# Reshaping a nanobody against a bacterial response regulator

Our target was a putative DNA-binding response regulator from Paenibacillus agaridevorans, possibly just one domain of it. The site was a largely helical surface mixing hydrophobic, polar and charged side chains.

Target sequence: MMEMKAYIDGHFRESLTLTELAKRLYISPGYFCSLFRQATGVNYLEYIASLRMDFAKRLLTEDPSRRINEVAELCGYQDLKYFRKLFKRHHGMTPMKLKEEAQGGSPA

Starting nanobody: DVQLVESGGGLVQAGGSLRVSCAASGRTLIINGMGWFRQAPGKEREFVAAINLVGGSTYYADSVKGRFTISRDSAKNTVYLQMNSLKPEDTAVYYCAAKKGFPGYPLYDEDEYNYWGQGTQVTVSS

Here is the predicted structure of the unmutated complex.
Amino acid sequence: MMEMKAYIDGHFRESLTLTELAKRLYISPGYFCSLFRQATGVNYLEYIASLRMDFAKRLLTEDPSRRINEVAELCGYQDLKYFRKLFKRHHGMTPMKLKEEAQGGSPA
Amino acid sequence: DVQLVESGGGLVQAGGSLRVSCAASGRTLIINGMGWFRQAPGKEREFVAAINLVGGSTYYADSVKGRFTISRDSAKNTVYLQMNSLKPEDTAVYYCAAKKGFPGYPLYDEDEYNYWGQGTQVTVSS
Repeated sequence: MMEMKAYIDGHFRESLTLTELAKRLYISPGYFCSLFRQATGVNYLEYIASLRMDFAKRLLTEDPSRRINEVAELCGYQDLKYFRKLFKRHHGMTPMKLKEEAQGGSPA
Repeated sequence: DVQLVESGGGLVQAGGSLRVSCAASGRTLIINGMGWFRQAPGKEREFVAAINLVGGSTYYADSVKGRFTISRDSAKNTVYLQMNSLKPEDTAVYYCAAKKGFPGYPLYDEDEYNYWGQGTQVTVSS
């Protein structure tokens, strides 16, 4: 599982399917999900989403002029409504609100 | 299954700096978030700072923003709280806390944290 975590950490912006991840370990998709949750305390989708949401926050903080749809695409999301929902779930505020706070000169 | 040990507390003059540390041991791979809370005498325990250990995002209470910095050393399973520009109102017992499961918001809510240290005293004299 340590090697799989490192792989996900390096590829989280790409489309990572359960089937592809399980094949890398020569195990079934169901067994992969069970092992990953047992080892990390979260399912692999939540793990990937957290990496993507933290990357999204970094992109908006580094350059508050970035458009929200561009940030979503860089994080691997095509559905902007879904991206906004995940962002708010992970950070407690919308991407637009975080962007406004970064433009106001408040450090994060 | 997870133990947290704080260190680095002490007495410091107003305007000074202090760094407290929290070392995690045991089953640390399930820990996805860590944070600092503080409790002054006669007051409720309050959120200070937290870090998402999956993606690295940090969060701060408004009262410490710009003065305190939370960081981590993943190789040592340790988080740090660097406290600068200390004020007498920062005097409190500082508790390290860790959470398993979902690493995201709300990191300010103490009920989300599964493991707690015993605390370290920070005293800021005027």

Every structure and binding change here was a computational prediction rather than an experimental observation. Numbering ran sequentially along each chain, not by an antibody scheme.

At the start, the binder's CDR2 loop lay around the target's Asp54, CDR1 reached target Met2 and Thr40, and CDR3 met target Arg89 through Gly92. A script chose the substitutions, always in the binder, and each mutant was compared with the incumbent, the best design so far.

## 1. Positions 56 and 105

Put simply, p.Gly56Ala/p.Tyr105Val was predicted to make this binder stick less tightly. In the binder, Gly56 had made a backbone hydrogen bond to target Asp54, and Tyr105 had rested against target His91 and Gly92. The mutant had no reliable pose, and either substitution could have been responsible.

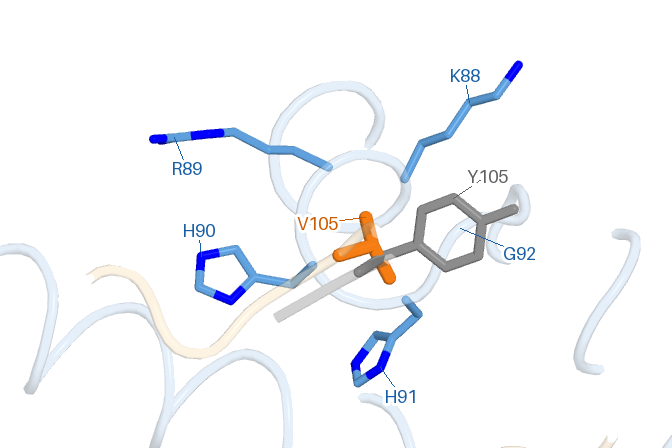
Binder p.Tyr105Val beside target His90, His91 and Gly92, with the old side chain gray, the new one orange and target residues blue. These views use one predicted model apiece and draw its polar contacts as dashes; the text follows the consensus of the predictions, so the two can differ.

## 2. Positions 32, 54, 102 and 104

p.Asn32Tyr/p.Val54His/p.Phe102Asn/p.Gly104Ser yielded a binder expected to grip far less firmly than the incumbent. No dependable pose emerged. Binder Val54 had nestled against target Tyr47, Ser50 and Leu51, and binder Phe102 against target Arg89 and His90. Making both polar may have cost hydrophobic contact, though neither was isolated.

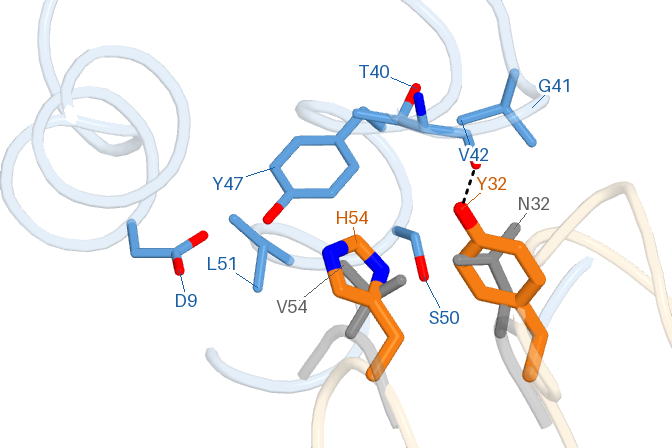
Binder p.Val54His/p.Asn32Tyr near target Thr40, Tyr47 and Leu51.

## 3. Positions 30, 54, 57 and 105

With p.Ile30Asn/p.Val54Phe/p.Ser57Trp/p.Tyr105Ser, the predicted result was a large loss of binding. Binder Ser57 had hydrogen-bonded to target Asp54 through both backbone and side chain. Two bulky rings may have crowded CDR2, but the mutant could not be placed with confidence.

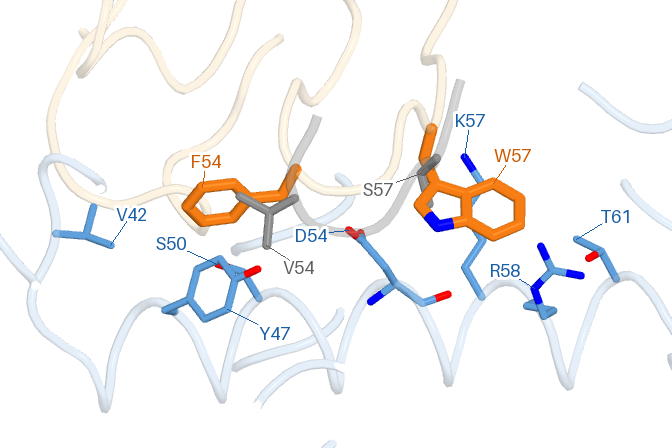
Binder p.Ser57Trp/p.Val54Phe near target Tyr47, Ser50 and Asp54.

## 4. Positions 29 and 105

p.Leu29His/p.Tyr105Phe made the modelled binder stick more tightly. Binder Leu29 had leaned on target Met2; histidine instead hydrogen-bonded to the backbone of target Gln38 and lay against Ala39. Binder Phe105 kept its ring against target His91 and Gly92, while its backbone bond moved from target His90 to Arg89.

Binder Asn52, Gly55 and Gly56 lost their bonds to target Asp54, yet the pair came out ahead and gave us a new incumbent.

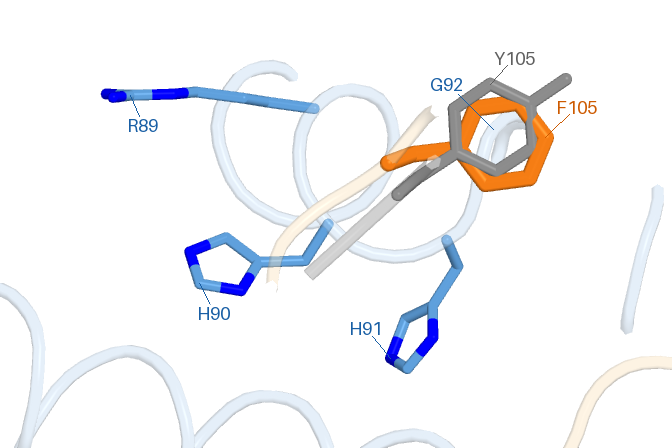
Binder p.Tyr105Phe beside target Arg89, His90, His91 and Gly92.

## 5. Position 59

p.Tyr59His yielded a much weaker predicted grip. In CDR2, the binder's tyrosine had hydrogen-bonded to target His91 and the His90 backbone, and pressed against His91. Histidine only grazed them, probably because it was too short. The three bonds to target Asp54 returned without compensating, and binder Phe105 lost its bond to target Arg89.

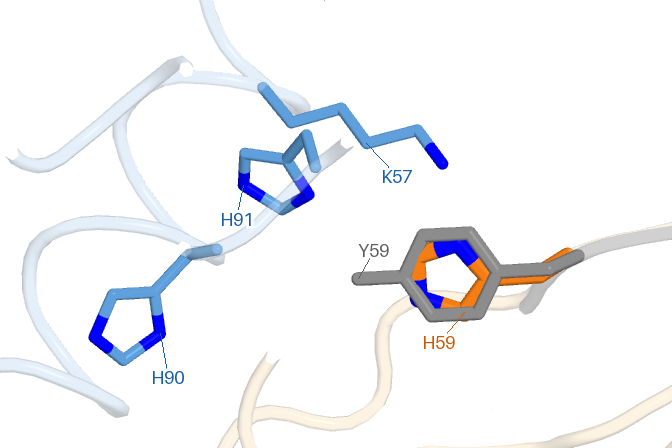
Binder p.Tyr59His near target His90 and His91.

## 6. Positions 30 and 32

Taking on p.Ile30Asp/p.Asn32His brought a steep loss of computed binding. In CDR1, binder Ile30 had sat against target Gly41, and binder Asn32 had bonded to the backbone of target Thr40. Without a trustworthy pose, we could not separate the new charge from the new ring.

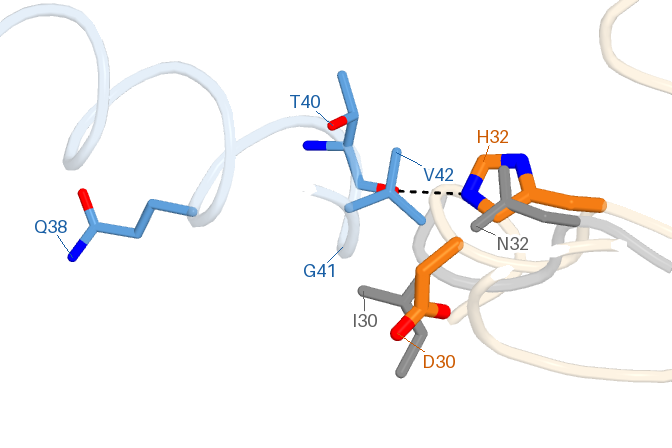
Binder p.Asn32His/p.Ile30Asp near target Thr40 and Gly41.

## 7. Position 55

Put simply, p.Gly55Arg was predicted to make the binder stick far less tightly. Binder Gly55 had only brushed target Ser50, Leu51 and Asp54. Arginine might seem a natural partner for that aspartate, but no convincing pose formed, perhaps for lack of room.

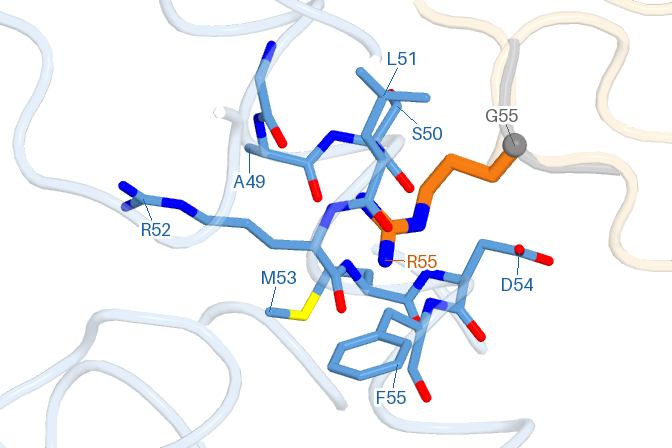
Binder p.Gly55Arg laid onto the earlier design's pose, near target Ser50, Leu51 and Asp54.

## 8. Position 55

p.Gly55Ala yielded a binder expected to grip far less firmly. Just one added methyl group beside target Ser50, Leu51 and Asp54 left the pose uncertain. This suggested that the loop needed glycine itself, for a close approach or for a backbone shape other residues adopt poorly.

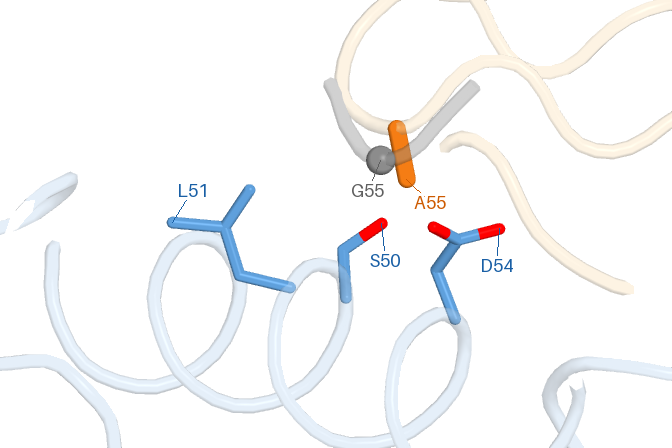
Binder p.Gly55Ala beside target Ser50, Leu51 and Asp54.

## 9. Position 52

With p.Asn52Lys, the result was a large drop in predicted binding. Binder Asn52 had made only glancing contact with target Ser50 in the incumbent. The mutant lacked a credible pose, so the cause was unclear, though a long, charged chain may not have fitted this part of CDR2.

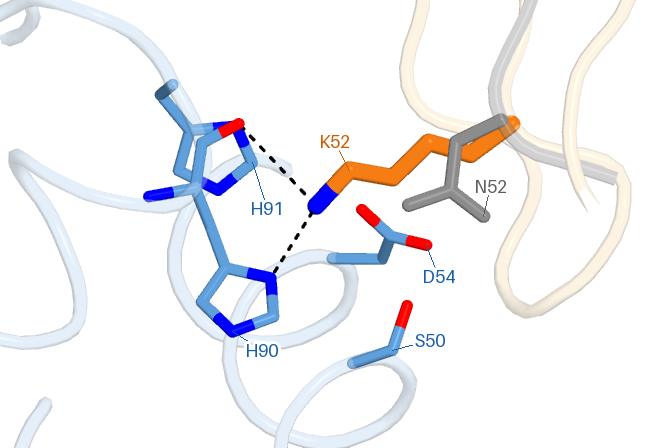
Binder p.Asn52Lys near target Ser50, Asp54 and His90.

## 10. Position 54

p.Val54Ile made the binder stick more tightly in the model. Isoleucine met the same partners as valine: target Tyr47, Ser50 and Leu51. Its extra carbon probably filled this largely hydrophobic patch better while preserving the branched shape. This mutant became the incumbent.

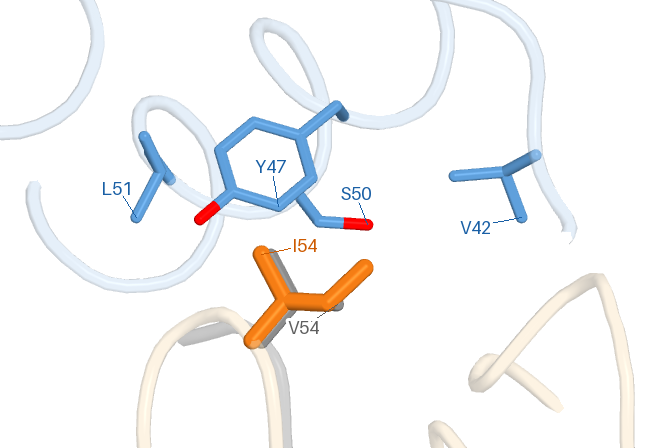
Binder p.Val54Ile against target Tyr47, Ser50 and Leu51.

## 11. Positions 30, 54, 56 and 59

p.Ile30Leu/p.Ile54Thr/p.Gly56Pro/p.Tyr59Gln yielded a far weaker computed grip. The pose was unresolved, and there were several suspects. Threonine made the binder's hydrophobic contact more polar, proline constrained CDR2 near target Asp54, and glutamine replaced the tyrosine that had bonded to target His91.

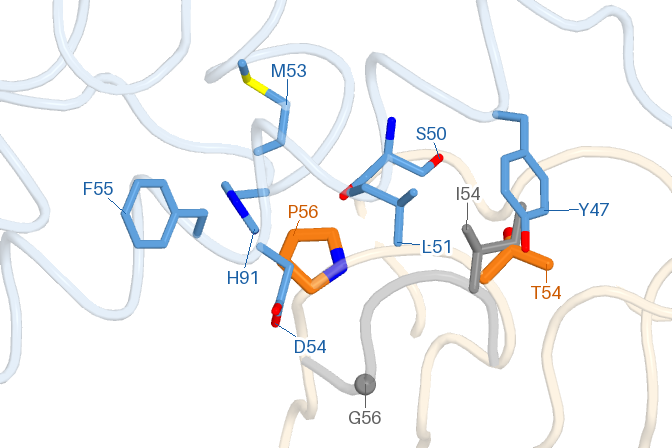
Binder p.Ile54Thr/p.Gly56Pro laid onto the earlier design's pose, near target Tyr47, Leu51 and Asp54.

## 12. Position 30

Taking on p.Ile30Ser brought essentially no change in predicted binding. Binder Ile30 had rested on target Gly41, whereas serine merely skimmed target Thr40 and Gly41. That hydrophobic contact apparently contributed little, and the incumbent stayed.

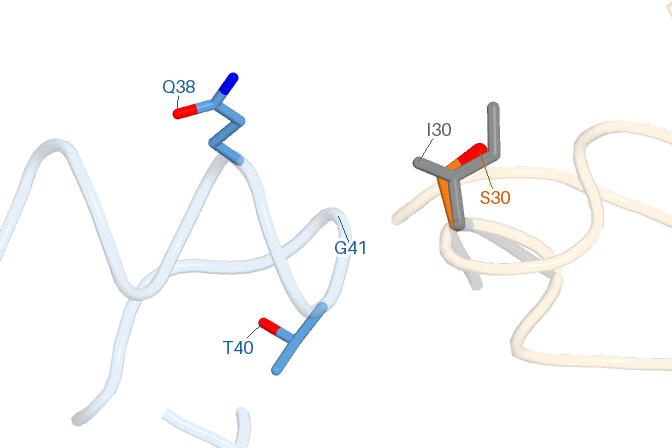
Binder p.Ile30Ser near target Thr40 and Gly41.

## 13. Positions 29, 30, 55 and 110

Put simply, p.His29Ser/p.Ile30Ser/p.Gly55Val/p.Glu110Pro was expected to make the binder stick much less tightly. It removed the histidine bonded to target Gln38, while binder Glu110 had had no lasting target contact. The absence of a reliable pose echoed the other replacements of binder Gly55, although valine was not tested alone.

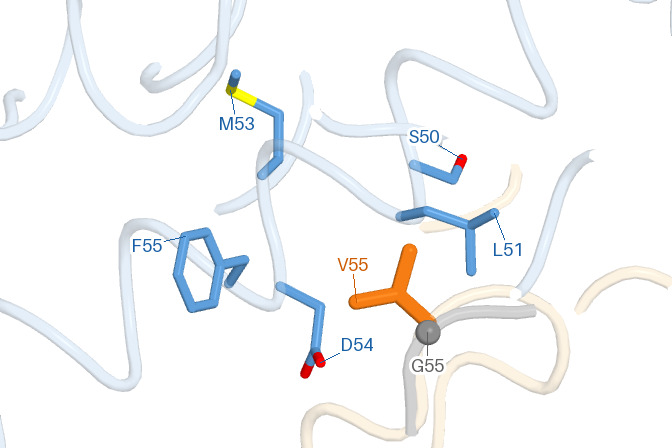
Binder p.Gly55Val laid onto the earlier design's pose, near target Ser50, Leu51 and Asp54.

## 14. Positions 57 and 102

p.Ser57Lys/p.Phe102Tyr yielded a binder predicted to grip far less firmly. Lysine removed the binder's serine hydroxyl that had bonded to target Asp54, and tyrosine added a hydroxyl to the ring lying against target Arg89 and His90. With no secure pose, either might have mattered.

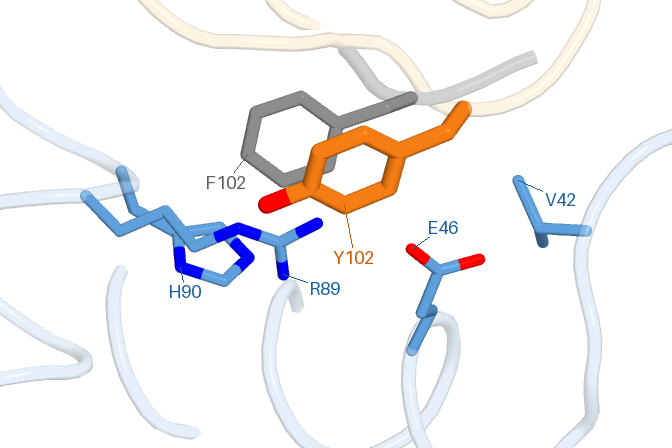
Binder p.Phe102Tyr laid onto the earlier design's pose, near target Glu46, Arg89 and His90.

## 15. Position 104

With p.Gly104His, the modelled result was a loss of binding. Binder Gly104 had grazed target Arg89 and His90; histidine grazed only His90. The neighboring binder residues Phe102 and Phe105 lost their respective packing and backbone bond with target Arg89, suggesting that CDR3 had shifted. New hydrogen bonds from binder Asn52 and Gly55 did not make up for it.

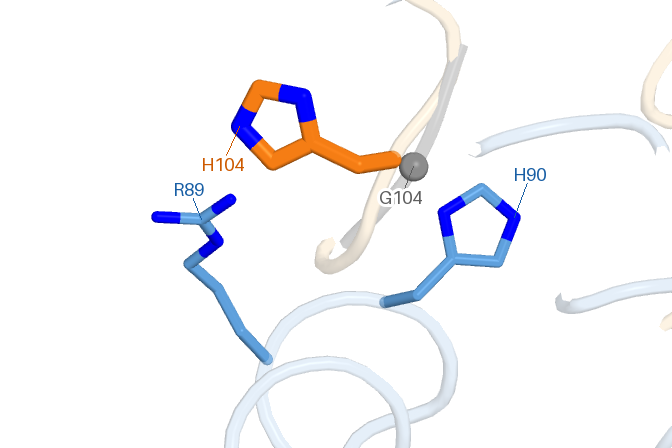
Binder p.Gly104His beside target Arg89 and His90.

## 16. Position 29

p.His29Leu was predicted to make the binder stick less tightly. This reversion traded the contacts with target Gln38 and Ala39 for the old one with Met2. Although CDR2 regained bonds to target Ser50 and Asp54, the binder's histidine was favored in its own right, plausibly because its ring could both pack and hydrogen-bond.

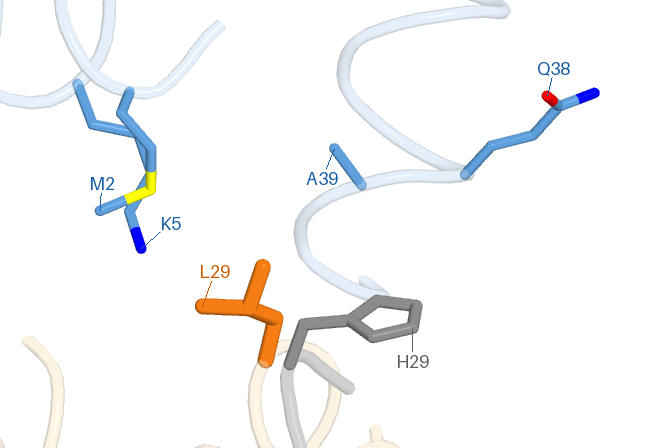
Binder p.His29Leu near target Met2, Gln38 and Ala39.

## 17. Position 54

p.Ile54Pro yielded a much weaker expected grip. Binder Ile54 had covered target Tyr47, Ser50 and Leu51, and the mutant found no dependable pose. Proline is also nonpolar, but it probably reached less far and bent the loop unfavorably.

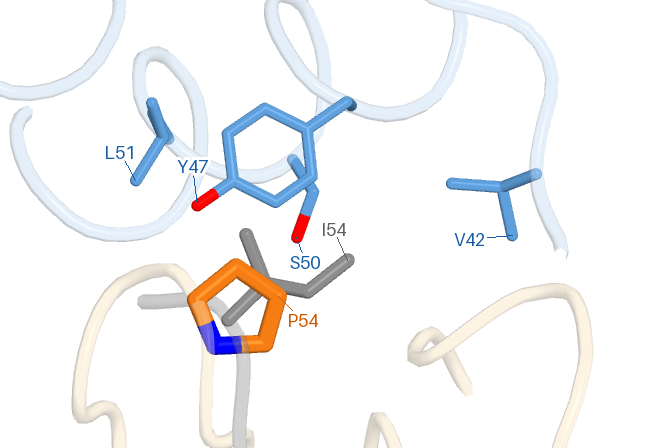
Binder p.Ile54Pro near target Tyr47, Ser50 and Leu51.

## 18. Positions 32, 52, 54 and 101

Taking on p.Asn32Arg/p.Asn52Ser/p.Ile54Val/p.Gly101Gln meant a large loss of predicted binding, with no clear pose. Valine had supported a pose earlier, so it seemed unlikely to be the whole explanation. The mutant also replaced binder Asn32, bonded to target Thr40, and enlarged binder Gly101, which had skirted target Gly41 and Val42.

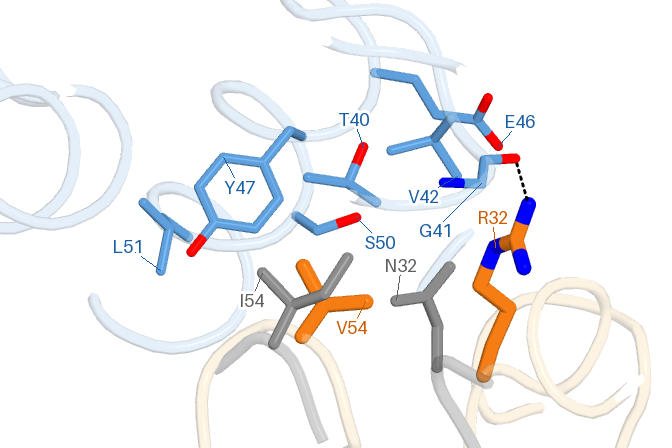
Binder p.Ile54Val/p.Asn32Arg near target Thr40, Tyr47 and Leu51.

## 19. Positions 30, 58, 107 and 112

Put simply, p.Ile30Ser/p.Thr58Glu/p.Leu107Gly/p.Glu112Lys made the modelled binder stick more tightly, and all four were kept. Binder Ser30, neutral on its own, again skimmed target Thr40 and Gly41. Binder Glu58 retained threonine's backbone bond to target Lys57, possibly adding favorable charge. Binder positions 107 and 112 had no persistent target contact before or after.

Elsewhere, binder Asn52 bonded to target Ser50, and binder Gly55 and Gly56 to target Asp54. Binder Asn32, Ser57 and Phe105 lost bonds involving target Thr40, Asp54 and Arg89, respectively. The contacts singled out no one cause for the gain.

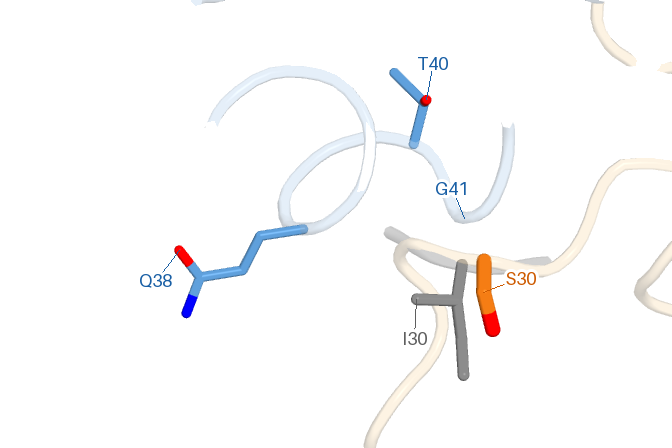
Binder p.Ile30Ser near target Gln38, Thr40 and Gly41.

## What the predictions favored

That last mutant was the best overall, with a confidently modelled interface and far stronger predicted binding than the start. It carried p.Leu29His/p.Ile30Ser/p.Val54Ile/p.Thr58Glu/p.Tyr105Phe/p.Leu107Gly/p.Glu112Lys.

Final nanobody: DVQLVESGGGLVQAGGSLRVSCAASGRTHSINGMGWFRQAPGKEREFVAAINLIGGSEYYADSVKGRFTISRDSAKNTVYLQMNSLKPEDTAVYYCAAKKGFPGFPGYDEDKYNYWGQGTQVTVSS

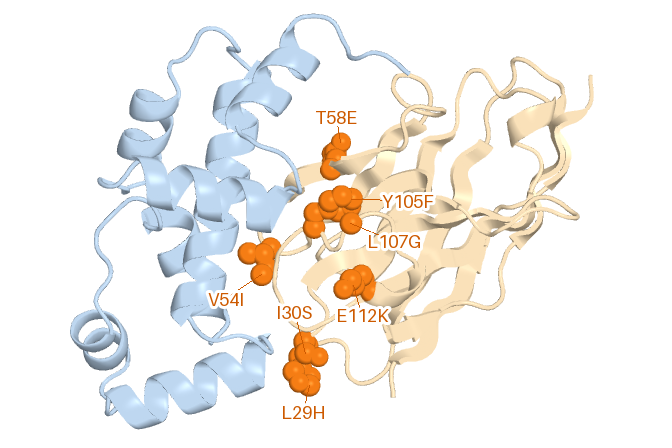
The whole final complex, with the target pale blue, the binder pale orange and side chains differing from the start as orange spheres.

So what did this target want? The predictions favored a branched hydrophobic residue at binder position 54, with isoleucine the best tried, against target Tyr47, Ser50 and Leu51. Around target Asp54, they favored the binder's compact hydrogen-bonding set of Asn52, Gly55, Gly56 and Ser57.

They also favored rings on either side: binder His29 at target Gln38 and Ala39, and binder Tyr59 at target His91. Binder Phe102 and Phe105 covered target Arg89 through His91, although neither was varied alone. Binder Pro103 against target Val42, Glu46 and Ser50, and a salt bridge from binder Lys65 to target Glu101, added contacts that were never tested.

In the binder, position 30 tolerated serine. The predictions argued against any side chain at 55, lysine at 52, proline at 54, and histidine at 59 or 104. They also cautioned against chasing hydrogen bonds to target Asp54, since several mutants regained those bonds and still fared worse.